How does a small binder grip a surface made mostly of β-strands, where charged and greasy side chains lie close together? It has to cover nonpolar patches without cutting charges off from water and leaving them unpaired. Here the target is a START domain-containing protein from Sinomicrobium oceani, and the binder is a nanobody.

Target sequence: MNVLIINSLLCILALYNTSDIHQDEWKTVREENGVKISYRWVTSPKGKKAREMKAEFILNTDIPTVIAQFRNARNLIQWSVAAETCEIYPEADNTWETYICFDFPWPLRSRDLITQNELRVSGDTTVILMNSIPQSRPKVTGNKRISSYQAIWRFTPVSKKRIRVVHMVVTYDPPEFPRVLADPIIQNKFITSVERLRQQI

Starting nanobody: EVQLVESGGGLVQAGGSLGLSCSASGLTLSTNDVGWYRQAPGKQREFVARIFSDGYTTYADTVKGRFTISRDNAKNTVYLQMNSLKPEDTAVYYCSSDYSVRGEYWGQGTLVTVSS

The two are predicted to dock like this:
Amino acid sequence: MNVLIINSLLCILALYNTSDIHQDEWKTVREENGVKISYRWVTSPKGKKAREMKAEFILNTDIPTVIAQFRNARNLIQWSVAAETCEIYPEADNTWETYICFDFPWPLRSRDLITQNELRVSGDTTVILMNSIPQSRPKVTGNKRISSYQAIWRFTPVSKKRIRVVHMVVTYDPPEFPRVLADPIIQNKFITSVERLRQQI
Amino acid sequence: EVQLVESGGGLVQAGGSLGLSCSASGLTLSTNDVGWYRQAPGKQREFVARIFSDGYTTYADTVKGRFTISRDNAKNTVYLQMNSLKPEDTAVYYCSSDYSVRGEYWGQGTLVTVSS
Repeated sequence: MNVLIINSLLCILALYNTSDIHQDEWKTVREENGVKISYRWVTSPKGKKAREMKAEFILNTDIPTVIAQFRNARNLIQWSVAAETCEIYPEADNTWETYICFDFPWPLRSRDLITQNELRVSGDTTVILMNSIPQSRPKVTGNKRISSYQAIWRFTPVSKKRIRVVHMVVTYDPPEFPRVLADPIIQNKFITSVERLRQQI
Repeated sequence: EVQLVESGGGLVQAGGSLGLSCSASGLTLSTNDVGWYRQAPGKQREFVARIFSDGYTTYADTVKGRFTISRDNAKNTVYLQMNSLKPEDTAVYYCSSDYSVRGEYWGQGTLVTVSS
């Protein structure tokens, strides 16, 4: 069984993370199937350090079509690999709330997330800003409620039927599981989700 | 923390040329998408040009063929070369980098005035 290998990797990660503690520069860790994934270290307003992930990819669609994939619960469930359930609560034309329950394989626990989302348009670029609102709904037995989550989805036209997507996300919650073990799982699920999104648009 | 500083604005006659610069501190421009925008008095801010992190460039239709965006990674600087300037190009020009989870990064702007 791989418990001894896991513990050895934790020691290597701890040493590596110390060397990166003060860098605000993106480091690309994976580029696969047209999805580029990068990490950087950031500091929260309260001085806690966290790691921000960036994903960059191209979609062969227009902006209104891709926005519909975020504002419709059925669409979001179909492309987002980790999402088991999703509810969307409209507030206004440019704001809504999303509840997502993520089902990760053992030994990762299922997690849930509640976000307040805002759509902004700046010139040719459309942005979805997402911020967690963990106390807005009761906790669900068996799920770990994500308490600190900030994300952005940026959609920029490249041509009439091509858009560049940049996704950035950070949580300031302490990691529940070592990054060396969790990172490949999260990256694989994200890359697969982009592949599904490409197929459904 | 993060600062974007535009420079190179000024007064130029129609048909002339002007080069703008956007320098950054606290942010590496080569790993982010960087855009130029402009705002004329009484108008909404509009997109001008963008250079993506992979080097691909896009332009607003109103400036295609006249403006060129470029990047110097060693100087952490993005440039906008503006040729064949017209009075309607008169505006405050802003550079902007990618959105982050902490918000957009914008410079304070540089004024370009094109006289007839």

Residues are numbered sequentially along each chain, not by an antibody scheme, and every mutation is in the binder. All structures and binding effects here come from computation rather than measurement. Each variant is built on the running best and compared with it.

Is the effect of D33→L/S100→N on affinity positive, negative, or null?

Result: Strongly negative, by prediction. In CDR1, D33 forms salt bridges with target R154 and R164, which leucine cannot do. The binder shifts to a different pose, and N100 in CDR3, like the serine before it, only grazes the target. The lost charge is a likely culprit, though the mutations are not separated. Neither is kept.

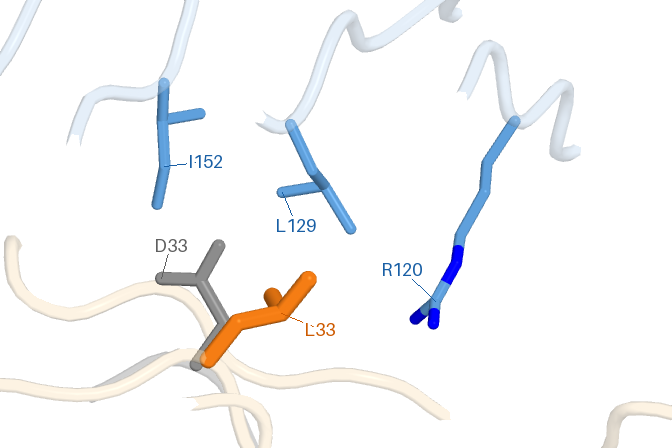
D33→L, with the old binder laid onto the new pose near target R120, L129 and I152; in close-ups the old side chain is gray, the new one orange and target residues blue. Only one of the repeated predictions is pictured each time, with dashes for its possible hydrogen bonds; the description keeps to bonds found in a majority of the models.

Is F52→R/D98→P tolerated without loss of affinity?

Result: No, much of the predicted affinity is lost. In CDR2, F52 covers target T156, V158 and R164, whereas arginine reaches only R164, setting positive against positive. In CDR3, proline gives up the salt bridge from D98 to target R154. Either could hurt, and both are dropped.

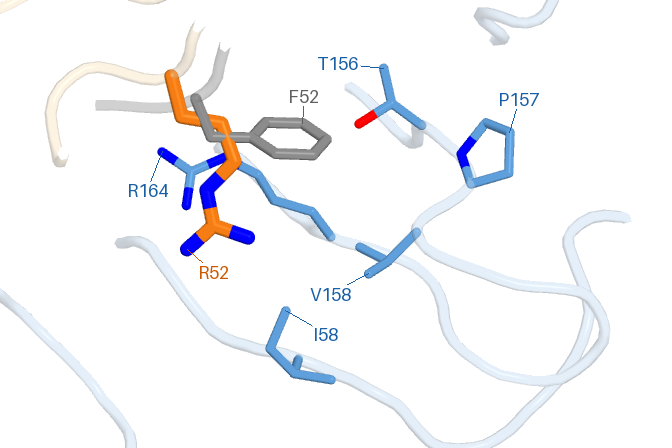
F52→R beside target T156, V158 and R164.

How would binding to the target shift if the binder took on R102→F?

Result: It is predicted to strengthen. R102 in CDR3 has no lasting contact, while phenylalanine settles against target V42, S44, P45, Q150, V170 and Y172. This largely nonpolar patch presumably suits a hydrophobic side chain better than a charged one. The variant becomes the running best.

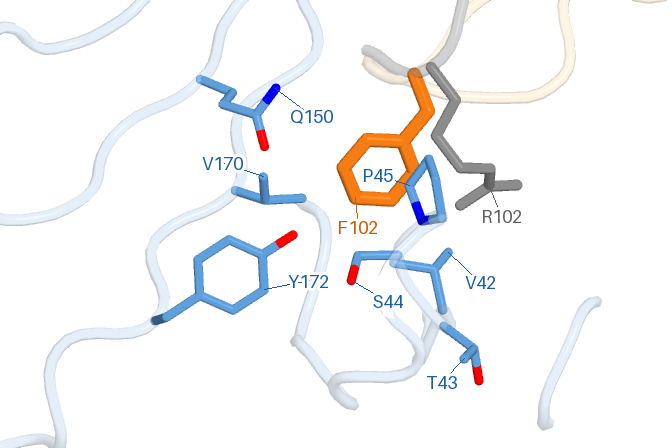
R102→F among target V42, S44, P45, Q150, V170 and Y172.

Would the F52→M/Y99→K variant outcompete the running best for the target?

Result: Yes, plausibly it would, by prediction. Flexible methionine covers the same target T156, V158 and R164 as phenylalanine. In CDR3, Y99 has a backbone hydrogen bond to target R40, while K99 shows no steady contact in this model. Elsewhere, binder N32 gains a hydrogen bond to target W26 and binder R50 loses one to target T125. The contacts do not say which mutation helps, and both are carried forward.

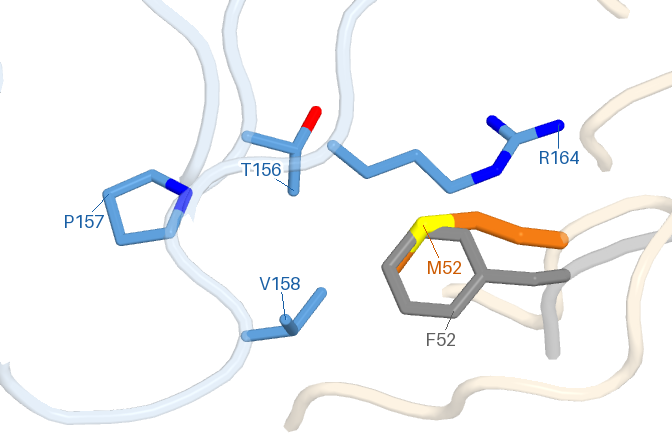
F52→M beside target T156, P157, V158 and R164.

Is the effect of Y56→N/T58→D on affinity positive, negative, or null?

Result: Negative, with a large predicted loss. In CDR2, Y56 lies against target I58 and V158 and hydrogen-bonds to R162, and the shorter asparagine keeps none of this. Binder T58 hydrogen-bonds to target D124, a bond that disappears with aspartate, which may be repelled by another acid. The pair is discarded.

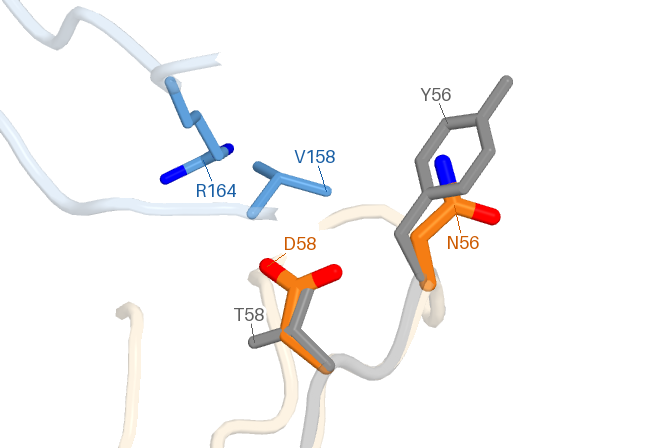
Y56→N/T58→D near target V158 and R164, with the old binder laid onto the new pose.

Is F102→L tolerated without loss of affinity?

Result: Yes, predicted affinity is about unchanged. Of the ring's partners, target V42, S44, P45, Q150 and V170, leucine retains only Q150, so the contacts do not explain the tie. Perhaps having a nonpolar residue in place of arginine matters more than the ring itself. F102 stays.

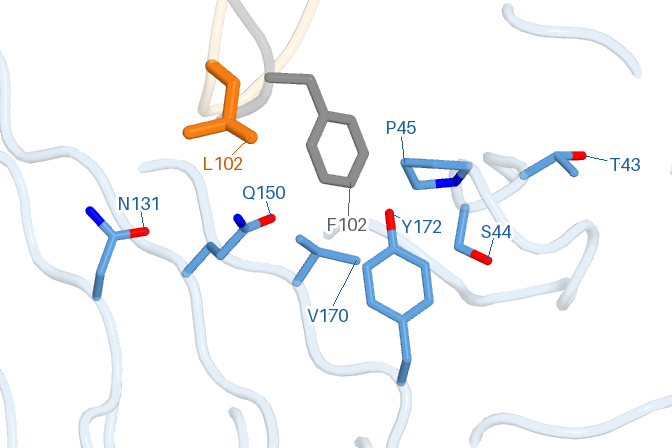
F102→L near target S44, P45, Q150 and V170.

How would binding shift if the binder took on D33→F/D54→V?

Result: It is expected to weaken sharply. D33 and, in CDR2, D54 both form salt bridges with target R164, and their hydrophobic replacements offer it no countercharge. The variant cannot be placed reliably on the target, so that explanation rests on the old contacts alone. Both aspartates stay.

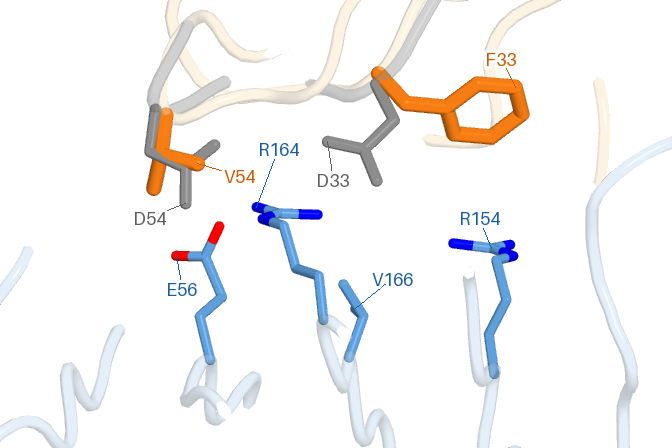
D33→F/D54→V, with the variant laid onto the earlier design's pose, near target E56, R154 and R164.

Would the D54→N/V101→A variant outcompete the running best?

Result: No, it is predicted to lose by a wide margin. Asparagine still touches target R164 but forms no salt bridge. In CDR3, V101 nestles among target Q150, A151, M168, V169 and V170. Alanine keeps its backbone hydrogen bond to target E52 and adds one to Q150, but no longer reaches V169 or V170. Lost charge and lost packing may both contribute, and neither mutation is kept.

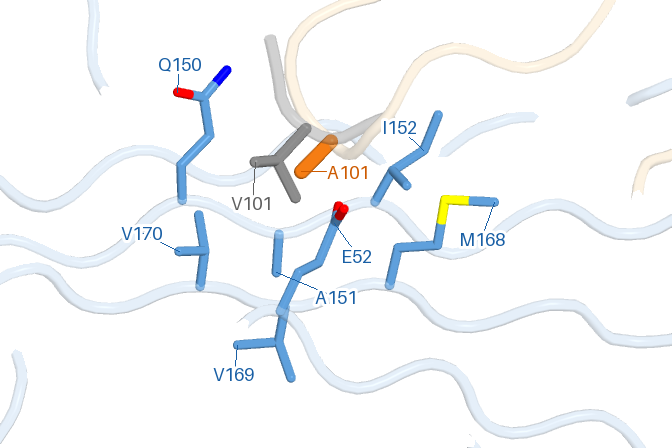
V101→A among target E52, Q150, A151, M168, V169 and V170.

Is the effect of Y56→M on affinity positive, negative, or null?

Result: Essentially null, as computed. Methionine preserves the contact with target I58 and V158 and touches R164, but gives up the hydrogen bond to R162. That suggests the bond is dispensable if the nonpolar surface stays covered. The running best keeps Y56.

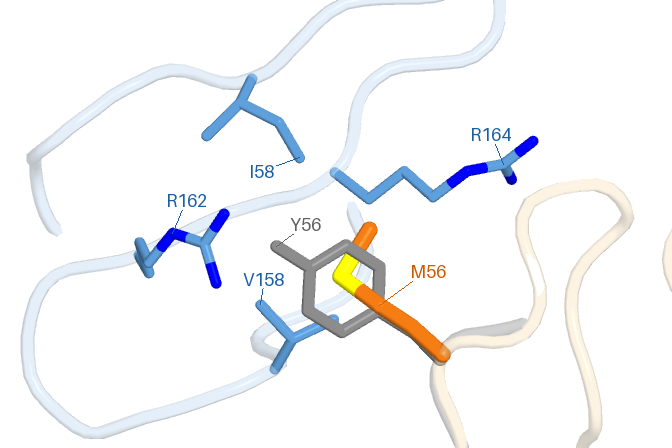
Y56→M beside target I58, V158, R162 and R164.

Is M52→W tolerated without loss of affinity?

Result: No, modelled affinity falls steeply. Tryptophan still meets target T156 and R164 but misses V158. Its neighbours suffer too: binder D54 loses packing against target R164, and Y56 its hydrogen bond to target R162. The rigid double ring is probably too bulky for a spot that accepts phenylalanine and methionine. M52 stays.

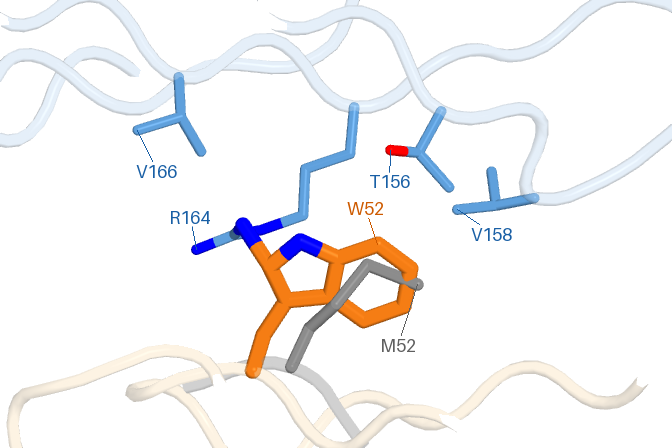
M52→W beside target T156, V158, R164 and V166.

How would binding shift if the binder took on S53→T/D98→E?

Result: It would probably strengthen, according to the prediction. In CDR2, threonine preserves serine's hydrogen bonds to target E56 and R164. Glutamate, one carbon longer than aspartate, keeps the salt bridge to target R154 and the contact with M168, and also pairs with K54. That reach is an appealing explanation, but threonine may contribute as well. This variant is the new running best.

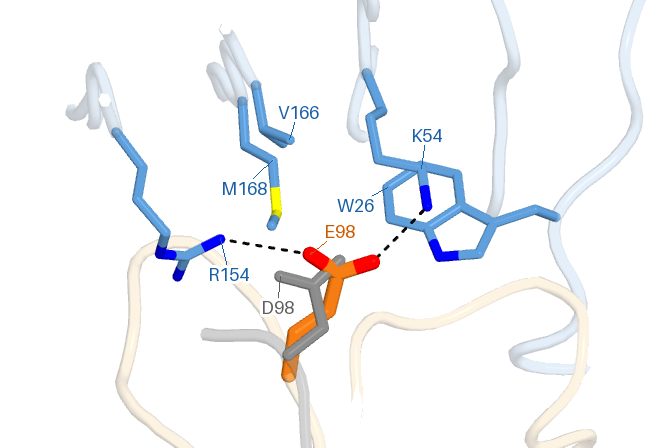
D98→E among target W26, K54, R154 and M168.

Would the N32→I/V101→L variant outcompete the running best?

Result: No, it is expected to fall far behind. In CDR1, isoleucine cannot make the hydrogen bond from N32 to target W26. Leucine keeps valine's nonpolar neighbours and adds target I152, yet loses the backbone hydrogen bond to E52. Touching more of the target evidently need not mean fitting better, though the blame cannot be divided here. Both mutations are dropped.

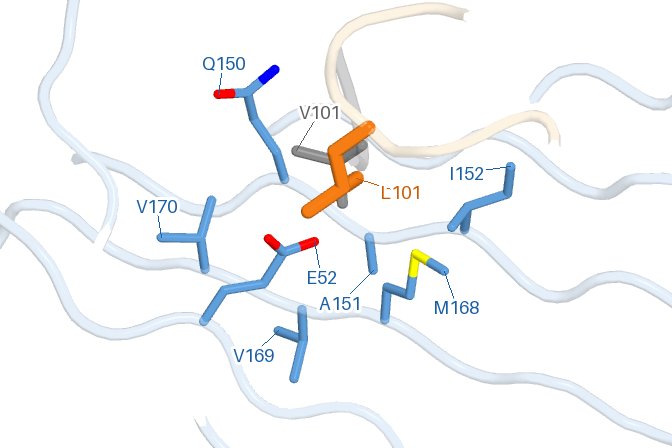
V101→L among target E52, Q150, I152, M168 and V170.

Is the effect of D33→S on affinity positive, negative, or null?

Result: Negative, and the computed drop is large. Serine makes no stable contact, so the salt bridge to target R164 goes, and binder D54 and M52 also lose some packing. This mutation isolates position 33 and suggests that the acid earns its place despite sitting near the like-charged target E56. D33 stays.

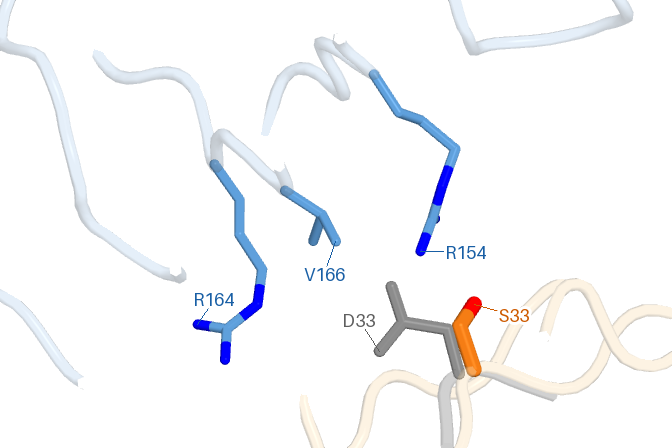
D33→S near target R154, R164 and V166.

Is R50→Y/Y56→F tolerated without loss of affinity?

Result: No, predicted affinity drops heavily. In CDR2, tyrosine exchanges the salt bridge between R50 and target D124 for a hydrogen bond to target R154, and binder F47 and T58 lose their packing against D124. F56 still covers target I58 and V158 but lets go of R162. Since methionine at 56 manages without R162, suspicion falls mainly on position 50. Neither mutation is kept.

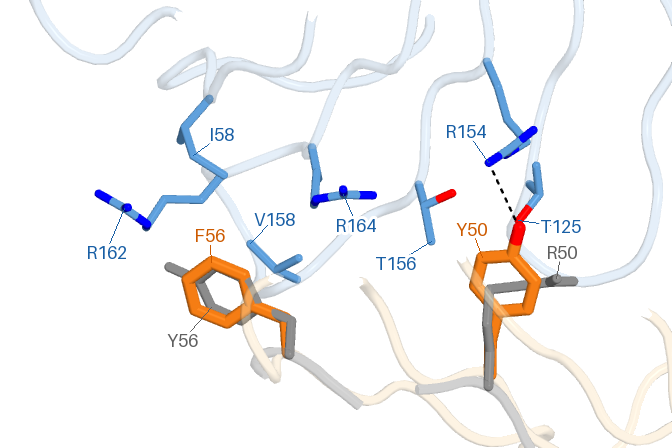
R50→Y/Y56→F near target I58, T125, R154, V158 and R162.

How would binding shift if the binder took on K99→H?

Result: It is predicted to weaken greatly. In the running best, K99 makes a backbone hydrogen bond to target R40, whereas histidine only brushes target R40, R154 and M168. The loop may have shifted, but tyrosine also makes that bond, so a ring alone is no explanation and the contacts leave the size of the loss unclear. K99 stays.

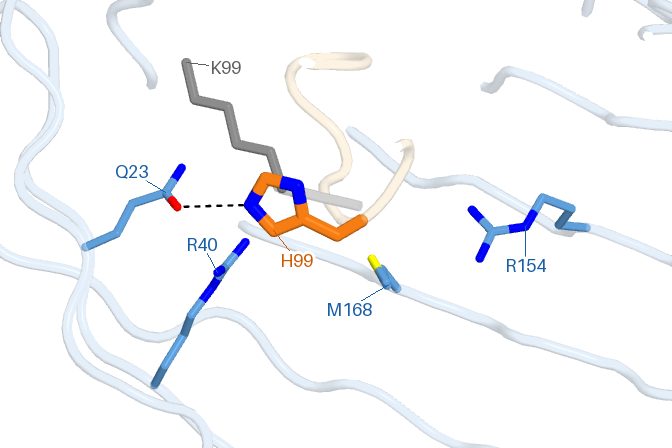
K99→H near target Q23, R40, R154 and M168.

Would the R50→P variant outcompete the running best?

Result: No, by prediction it would lose badly. Proline cannot replace the salt bridge to target D124, and no trustworthy placement of the binder emerges. Proline also lacks a backbone NH and may distort the binder's strand, so charge need not be the whole story. R50 stays.

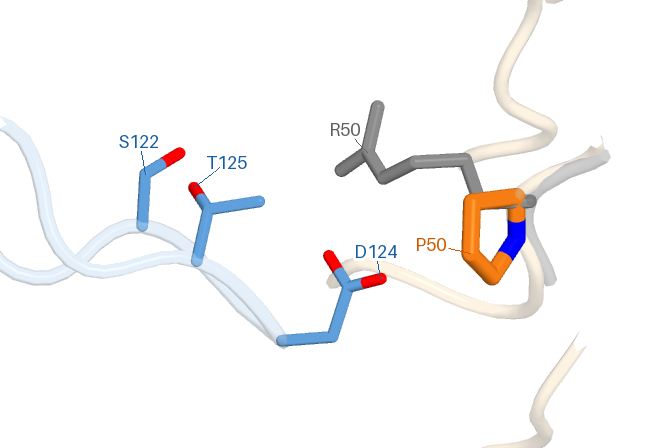
R50→P, with the variant laid onto the earlier design's pose, near target S122, D124 and T125.

Is the effect of G26→K/D33→T on affinity positive, negative, or null?

Result: Markedly negative, as modelled. Binder position 26 in CDR1 makes no consistent contact as glycine or lysine. Threonine at 33 forfeits the salt bridge to target R164, and the neighbouring packing loosens as it does with serine. That parallel points to position 33, without clearing the lysine. The pair is discarded.

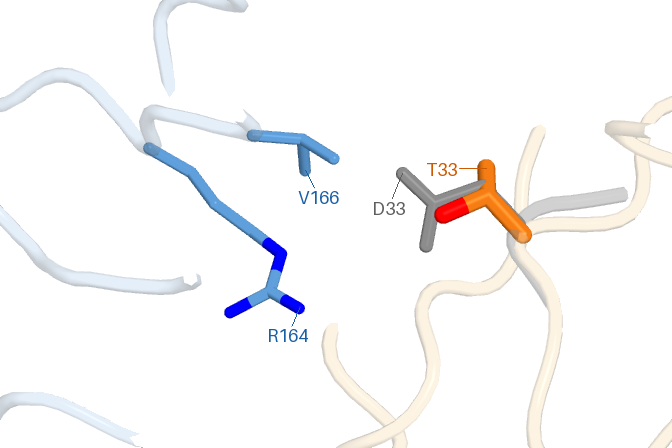
D33→T near target R164 and V166.

Is R50→Y/S100→K tolerated without loss of affinity?

Result: No, the expected loss is severe. Tyrosine again removes the charged partner of target D124, while lysine adds length and positive charge where S100 only skims target R40, V42, E52 and M168. The model finds no dependable pose, so there are no new contacts to read. Neither mutation is kept.

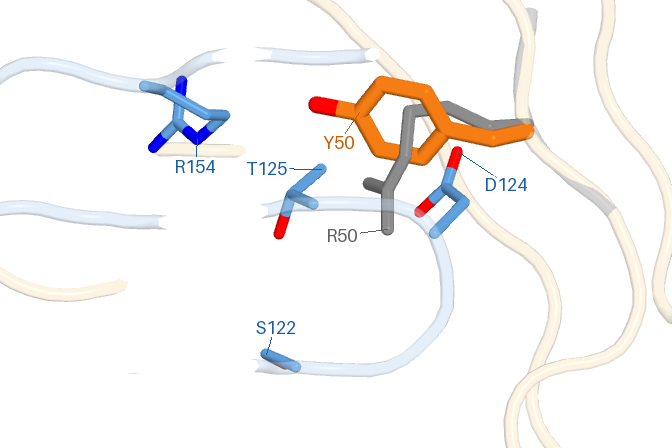
R50→Y, with the variant laid onto the earlier design's pose, near target S122, D124, T125 and R154.

The best design overall carries F52→M/S53→T/D98→E/Y99→K/R102→F. It is predicted to bind far better than the starting nanobody, and its interface is modelled with confidence.

Final nanobody: EVQLVESGGGLVQAGGSLGLSCSASGLTLSTNDVGWYRQAPGKQREFVARIMTDGYTTYADTVKGRFTISRDNAKNTVYLQMNSLKPEDTAVYYCSSEKSVFGEYWGQGTLVTVSS

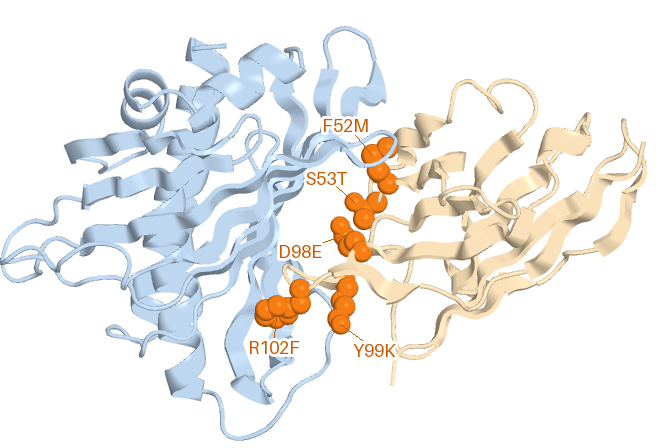
The final complex, with the target pale blue, the binder pale orange and side chains that differ from the start as orange spheres.

So what does this target want from a binder? The predictions favor matched charges: acids at binder positions 33 and 54 for target R164, glutamate at 98 for target K54 and R154, and arginine at 50 for target D124. The evidence is firmest at 33, since 54 and 98 change only alongside other mutations. The favored design also has hydrogen bonds from N32 to target W26, from T53 to target E56 and R164, and from T58 to target D124.

Around these, the predictions favor nonpolar side chains of suitable size: methionine at 52 and tyrosine or methionine at 56 over target V158, valine at 101 against target M168 to V170, and phenylalanine or leucine at 102 near target Q150. They argue against removing the paired charges, placing like charges beside target R164 or D124, and introducing tryptophan at 52, proline at 50 or histidine in place of lysine at 99.